Binding a helical surface of a DUF2383 protein

The surface covered by the binder is a stretch of helices on a DUF2383 domain-containing protein from Verrucomicrobiota, and it carries aromatic, aliphatic and polar side chains. The binder, a 93-residue miniprotein, lays its first two helices against it. All structures and outcomes here are computed predictions, untested by experiment.

Target sequence: MSSTLTKEMKDMKDCIDACNSLLRGELSAIETYSMAIHTYVGEPEALALEKIRSEHIESANLLRQNVKAMGGEPDHNSGAWGTFAKTVQSTANMLGERTAINVLLQGEEHGRNSYNAALENDDVMPECKELISSILLPRILRHIAVLETLGVPAN

Starting binder sequence: VEEYFEALVKAAIEAARLLARERGGDDDDDDDDEELTPEDLEIFLNMLIRAAEVLFEEGPEAAAEFLRRNAPRIKNRKLRAVIEELIEELRSQ

Computed backbone of the complex, before any changes:
């Protein structure tokens, strides 16, 4: 029979890995929003994008704190997904603000899918699921709604 | 998984290079009716994002099949070639 300590260490490691994956997604969002804000400085939409980016910064901080609380080391960079996302965002920004916002929206939809998957992942601890369901996922859903509004032309 | 993301980055970089050529005004007269439109690039970029999600969740063969299924949506021959190369890279061990 495996020791209780060994089982708890394995469960904690799997949860840390899942939360670091979510953290890398939040870091990627900060990076892609920063690129769009810089490109479209002075546009009316930039203020809304800045507000959303600050919520991603806060979400990354919450995930960082959660990883530390589990005894893990928070990731410092957005990894392979982030490299890909920045490359796509850079290209989209060259096509215009509408395309840039659409790519940001798809990035948020990826984040939504990742949080939903984490909620169904048995390796993710209840405390982490509470953080996701009470704060992180609702933020993503609000970001999606705002971006969809920004992409709709006024009649 | 991570090395396959390099293939997706390469495809995105190639799309950016094609866009830069178009904006530079340096055209090849043989391809005057095969211009790269903003609409083609939007479809292509959206397709790459969807492929990256499939890669992340289901693996490289699933991502390659997704791209193969959706490639006909890309009319531009140069972008189609980028997709074909990406498919081959995703299927390589």
């Amino acid at each position: 029979m495996s020791s209780t300590l060994t089982k708890e260490m394995k469960d904690m490691k799997d949860c840390i890995d899942a939360c670091n994956s979510l953290l890398r997604g939040e870091l990627s969002a900060i990076e892609t929003y920063s690129m769009a804000i810089h490109t479209y400085v002075g546009e009316p939409e930039a203020l809304a994008l800045e507000k959303i980016r600050s919520e991603h910064i806060e979400s990354a901080n919450l995930l960082r704190q959660n990883v530390k609380a589990m005894g893990g080391e928070p990731d410092h960079n957005s990894g392979a997904w982030g490299t890909f996302a920045k490359t796509v965002q850079s290209t989209a920004n060259m096509l215009g603000e509408r395309t840039a916002i659409n790519v940001l929206l798809q990035g948020e939809e990826h984040g939504r899918n990742s949080y939903n998957a984490a909620l169904e992942n048995d390796d993710v601890m209840p405390e982490c699921k509470e953080l996701i369901s009470s704060i992180l996922l609702p933020r993503i859903l609000r970001h999606i709604a705002v971006l969809e509004t920004l992409g709709v032309p006024a009649n | 998984v991570e090395e396959y993301f390099e293939a997706l980055v390469k495809a995105a970089i190639e799309a950016a290079r094609l866009l830069a050529r178009e904006r530079g005004g340096d055209d090849d007269d043989d391809d005057d009716d095969e211009e790269l439109t903003p609409e083609d690039l939007e479809i292509f970029l959206n397709m790459l994002i969807r492929a990256a999600e499939v890669l992340f969740e289901e693996g490289p063969e699933a991502a390659a099949e997704f791209l193969r299924r959706n490639a006909p949506r890309i009319k531009n021959r140069k972008l189609r070639a980028v997709i074909e190369e990406l498919i081959e890279e995703l299927r390589s061990q």

Each trial makes one replacement in the binder and is compared with the best design so far, which at first is the starting design.

Ala52, on the binder's second helix, rests against the target's Trp81 and Phe84. Is Ala52Leu favourable or unfavourable for binding? Strongly unfavourable, the prediction says. No reliable bound arrangement emerges, so the new contacts are unknown. Leucine may simply be too large for the space beside the two rings.

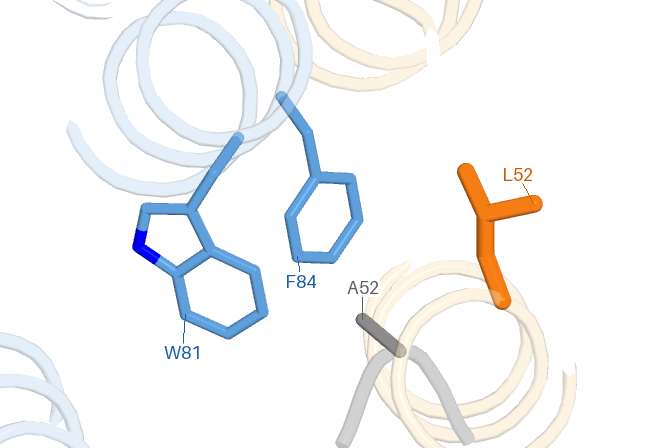
Ala52Leu superimposed near the target's Trp81 and Phe84, with the old side chain gray, the new one orange and target residues blue. These views use one predicted model apiece and draw its polar contacts as dashes; the description keeps to bonds found in a majority of the models.

Ala52Val puts a shorter, branched side chain in place of the same alanine beside Trp81 and Phe84. Would this variant bind more weakly than the best design so far, or more strongly? More weakly, by prediction. Valine still touches both target rings, but it probably crowds them, and its branching suits a helix less well than alanine does.

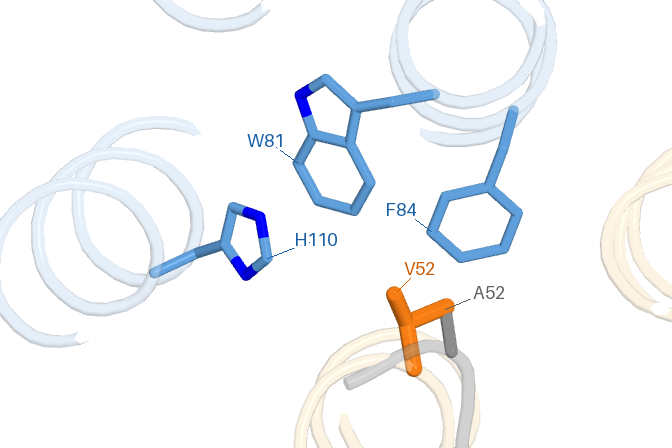
Ala52Val with the target's Trp81, Phe84 and His110.

On the binder's first helix, Phe5 lies against the target's Ala80, Trp81 and Phe84. Should we expect Phe5Tyr to boost binding? No, expect little change. Tyrosine keeps Ala80 and Trp81 but loses Phe84. Either aromatic ring seems to serve, and the added hydroxyl brings no evident benefit.

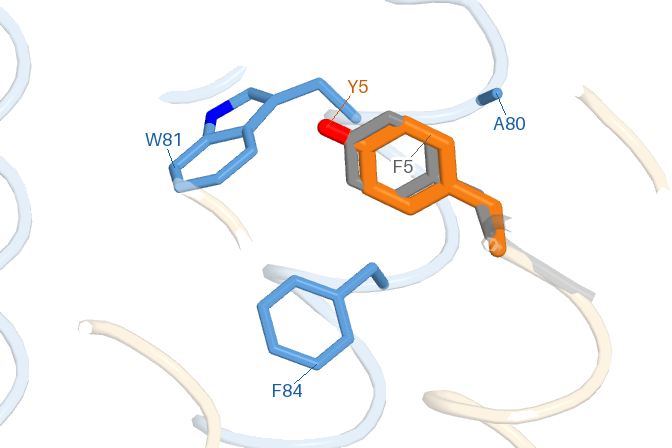
Phe5Tyr with the target's Ala80, Trp81 and Phe84.

Leu41, on the second helix, meets the target's Leu95. Is the binder improved by Leu41Lys? It appears not; predicted binding worsens greatly. Lysine still reaches Leu95, but the binder's Leu19 and Arg23 both lose hold of the target's Met94. A charge among these oily side chains probably unsettles this end of the interface.

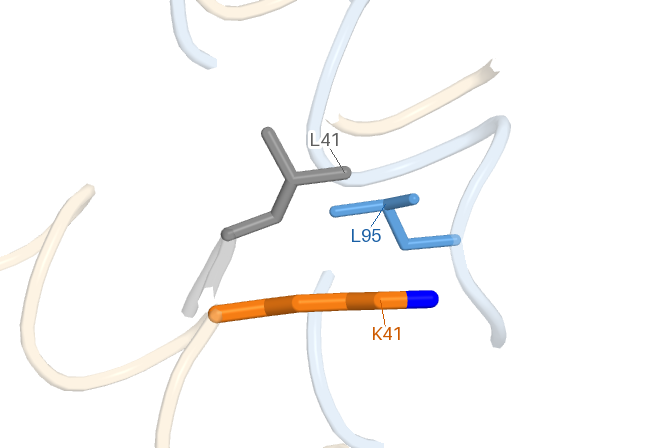
Leu41Lys with the target's Leu95.

Further along the second helix, Glu57 only grazes the target's Asn113. Would you keep Glu57His or drop it? Keep it; predicted binding improves, and this becomes the best design so far. Histidine brushes both Asn113 and Ser114. Such light contacts hardly explain the gain, though a mostly neutral ring may suit this polar edge better than a negative charge. The following trials carry His57.

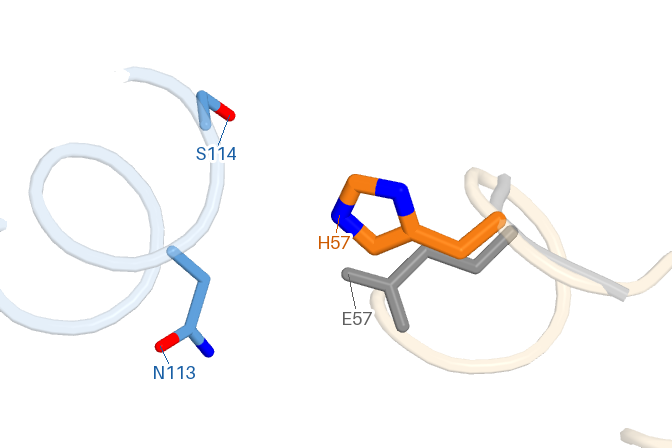
Glu57His with the target's Asn113 and Ser114.

Next door, the binder's Phe56 leans on the target's His110. Is Phe56Asp favourable or unfavourable? Unfavourable, according to the prediction. The binder takes up a different position, with aspartate against the target's Trp81. A short, charged side chain presumably cannot replace the broad surface that the phenyl ring offers to His110.

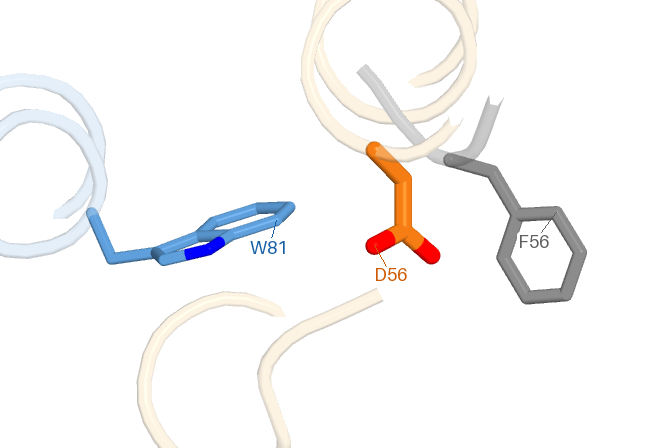
Ala52's helix neighbour Phe56, replaced by aspartate and shown superimposed beside the target's Trp81.

Ala52Gly removes the binder's methyl group that sits against the target's Trp81 and Phe84. Would binding be weaker or stronger? The computed answer is weaker. Glycine scarcely reaches either ring, and the binder's Asn46 loses its hydrogen bond to the target's Gln106. Glycine also makes helices floppier. Taken with leucine and valine, this suggests a space that alanine fills closely.

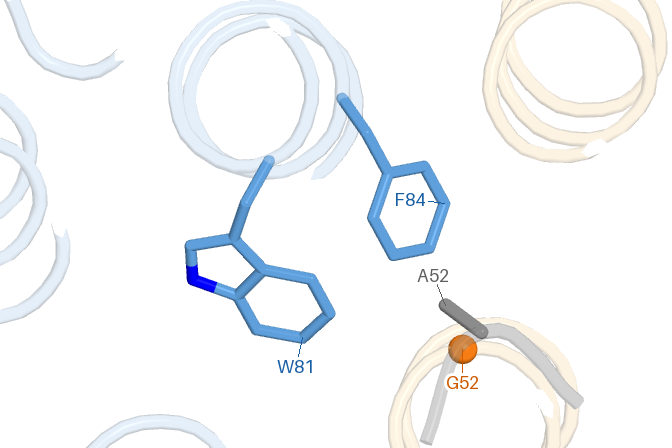
Ala52Gly with the target's Trp81 and Phe84.

Asn46, on the second helix, makes that hydrogen bond to the target's Gln106. Should we expect Asn46His to boost binding? No, expect a steep decline. The binder settles differently, and histidine finds no lasting partner on the target. The bulkier ring may not fit where the amide does, though the contacts leave the cause open.

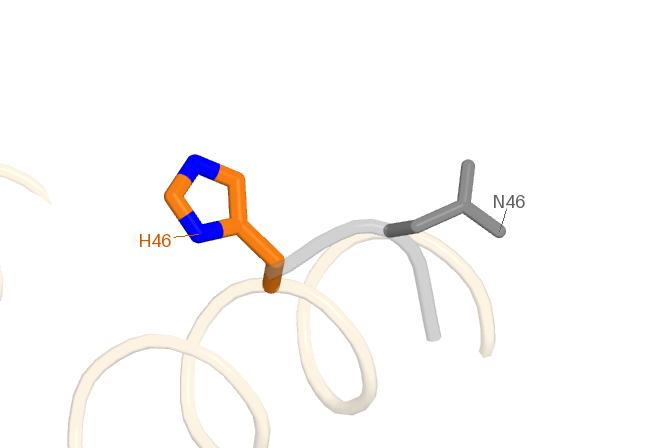
Asn46His in superposition, with no target residue drawn.

In the best design so far, the binder's Glu42 forms a salt bridge with the target's Arg98 and rests on Thr99. Does Glu42Leu improve the binder? It appears not; modelled binding worsens. Leucine lies against the target's Asn102 instead, and the binder's Asn46 gains a hydrogen bond to that residue. A greasy side chain is probably a poor match for these polar surroundings.

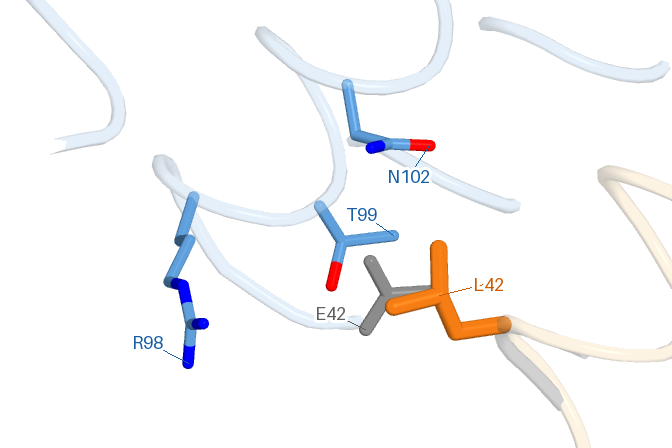
Glu42Leu with the target's Arg98, Thr99 and Asn102.

Phe56Glu exchanges the binder's ring on the target's His110 for a longer acid than aspartate. Would you keep it or drop it? Drop it; predicted binding suffers. The binder again sits differently, and glutamate only skims the target's Trp81. Both acids give up the His110 contact, which suggests that the ring helps hold the helix in place.

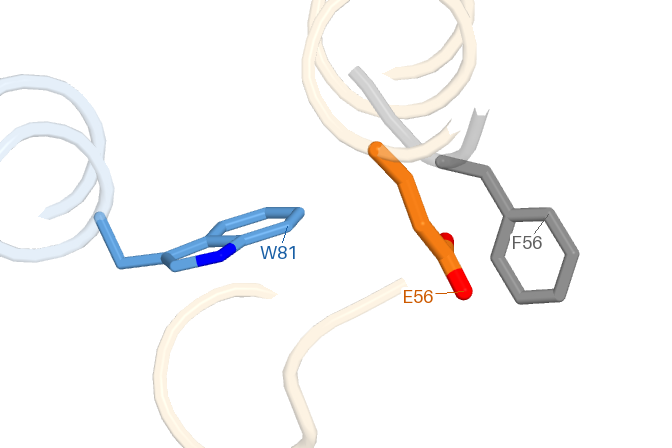
Phe56Glu in superposition, with the target's Trp81.

Ala16, on the first helix, faces and touches the target's Thr91. Is Ala16Ile favourable or unfavourable? It is predicted to be unfavourable. Isoleucine touches the same threonine and gains no other partner. The contacts show no clear cause, but the helices may lie too close here for a bulky, branched side chain.

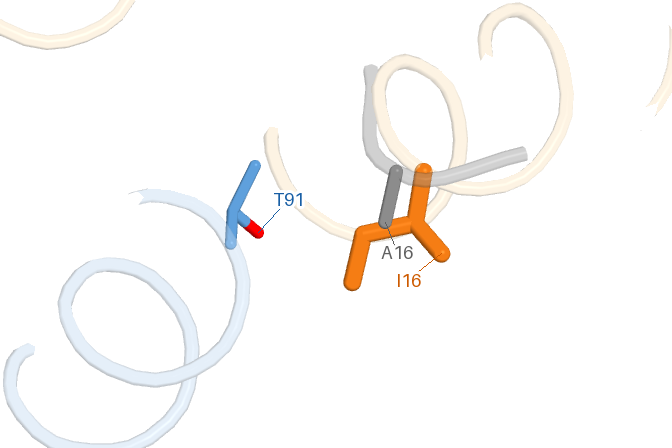
Ala16Ile with the target's Thr91.

Leu45, on the second helix, nestles among the target's Val88, Thr91 and Ala92. Would the Leu45Ser variant bind more weakly or more strongly? Far more weakly, by prediction. Serine keeps no consistent contact with the target, and the binder adopts another position. A small polar side chain probably leaves this largely nonpolar hollow unfilled.

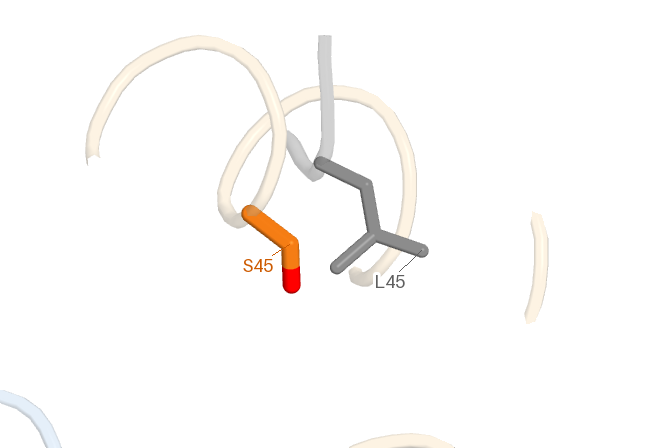
Leu45Ser in superposition, with no target residue drawn.

Leu45Asn replaces the same leucine, among Val88, Thr91 and Ala92, with an amide of similar shape. Should we expect a boost? No, expect a large decline. Asparagine only brushes those three and the target's Leu95, and the binder shifts. Its Leu19 leaves Leu95, while its Glu42 loses Arg98 and Thr99. With serine's result, this suggests that the site needs nonpolar character as well as size.

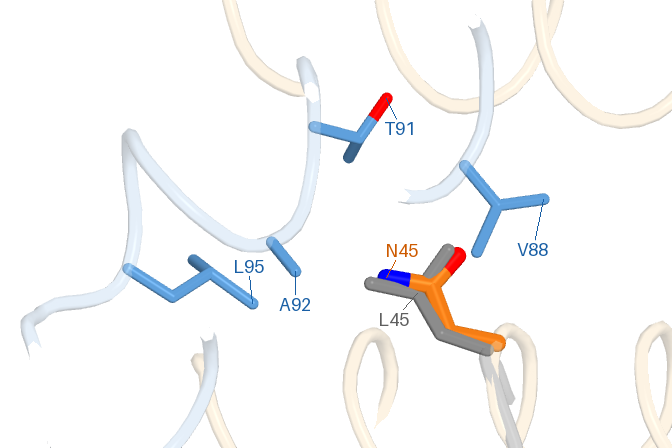
Leu45Asn with the target's Val88, Thr91, Ala92 and Leu95.

Glu42Ser takes the binder's glutamate, paired with the target's Arg98 and resting on Thr99, down to a small hydroxyl side chain. Is the binder improved? It appears not; predicted binding is about the same. Serine lightly touches the target's Leu95 and Thr99 and makes no salt bridge. That bridge therefore seems dispensable, and the earlier decline more likely reflects leucine itself than the missing charge.

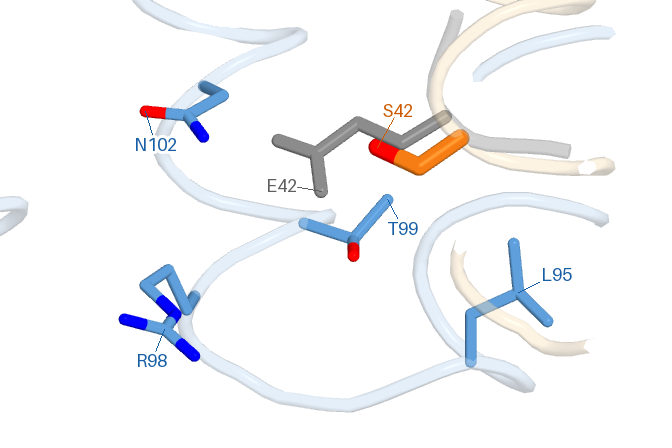
Glu42Ser with the target's Leu95, Arg98, Thr99 and Asn102.

At the start of the binder's first helix, Glu2 lies against the target's Ala80. Would you keep Glu2Leu or drop it? Drop it; binding is expected to suffer. Leucine makes only glancing contact with Ala80. It probably stays largely exposed to water, whereas glutamate is well solvated and its negative charge suits the beginning of a helix.

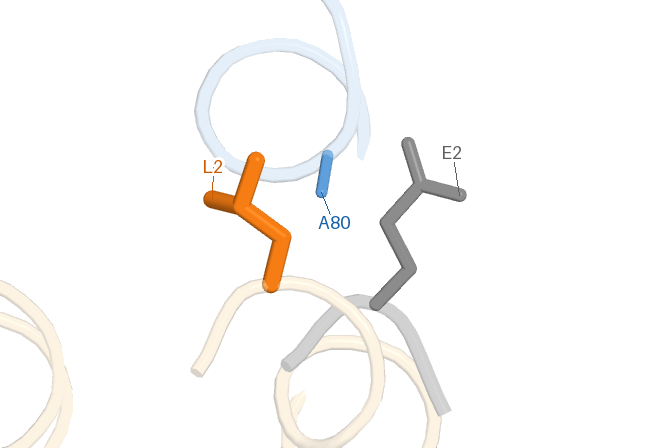
Glu2Leu with the target's Ala80.

Glu53, on the second helix, lies against the target's His110 and hydrogen bonds to both His110 and Asn113. Is Glu53Ser favourable or unfavourable? Favourable, in the prediction, and it joins His57 in the best design so far. Serine keeps a hydrogen bond to His110 and nestles against it and the target's Trp81. The binder's His57 now rests on His110 and Asn113, and its Arg50 hydrogen bonds to Gln106, while the Glu42 salt bridge and Asn46's bond to Gln106 disappear. The shorter side chain plausibly lets this part of the helix settle closer.

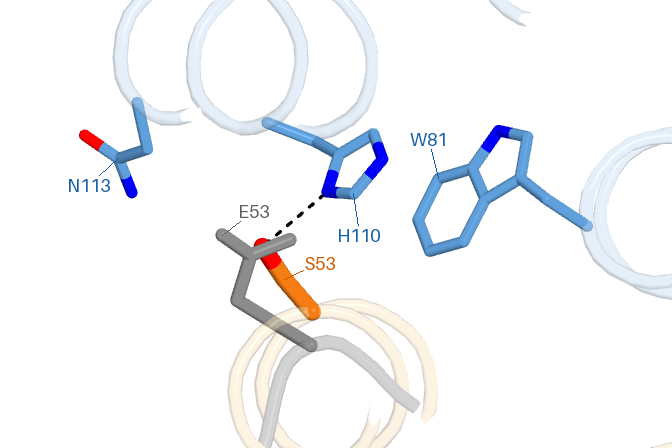
Glu53Ser with the target's Trp81, His110 and Asn113.

Leu19, on the first helix, touches the target's Met94 and Leu95. Would Leu19Phe bind more weakly or more strongly? Probably neither; the predictions are roughly equal, so leucine stays. Phenylalanine keeps only Leu95. The binder's Glu42 regains its bridge to Arg98 and hydrogen bonds to Thr99, but Ala12 loses the target's Thr87, Arg23 its bond to the Met94 backbone, and Arg50 its bond to Gln106. These gains and losses may offset each other.

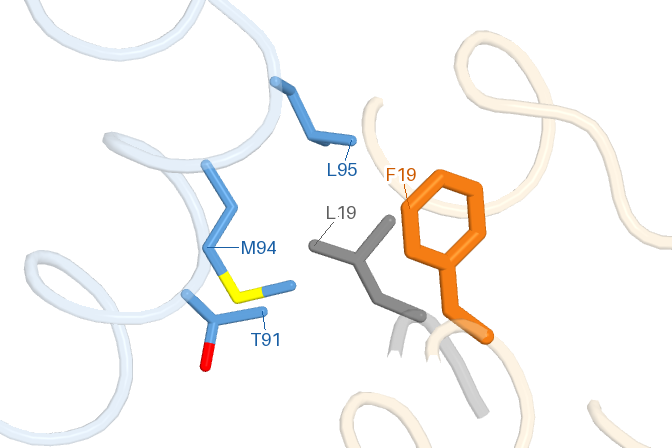
Leu19Phe with the target's Thr91, Met94 and Leu95.

The overall best design carries Glu53Ser + Glu57His. It is predicted to bind far better than the starting design, and its interface is modelled with confidence. In it, His57 rests on the target's His110, Asn113 and Ser114, hydrogen bonding to the side chain and backbone of Ser114.

Final binder sequence: VEEYFEALVKAAIEAARLLARERGGDDDDDDDDEELTPEDLEIFLNMLIRAASVLFHEGPEAAAEFLRRNAPRIKNRKLRAVIEELIEELRSQ

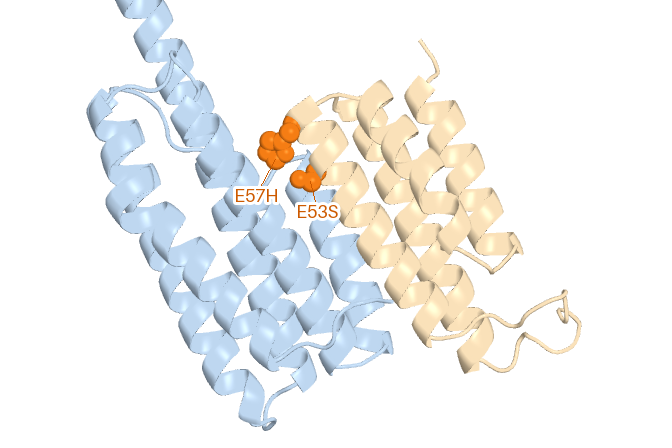
The final complex, with the target pale blue, the binder pale orange and the Glu53Ser + Glu57His side chains as orange spheres.

For this target, the predictions favor a closely fitted nonpolar core. Binder positions 41 and 45 want leucine, against the target's Leu95 and its Val88, Thr91 and Ala92. Positions 16 and 52 want alanine, against Thr91 and the Trp81 and Phe84 rings. Position 5 accepts phenylalanine or tyrosine, and position 19 leucine or phenylalanine. The binder's Leu8, Val9, Leu48 and Ile49 also cover Phe84, though no trial tests them.

Around the target's His110, Asn113 and Ser114, the predictions favor a small hydroxyl at binder position 53, phenylalanine at 56 and histidine at 57, each of which fares better than glutamate. They favor keeping asparagine at 46 and polar side chains at 2 and 42. They argue against charged or polar groups in the core, extra bulk at 16, 46 or 52, glycine at 52, and leucine at the polar rim.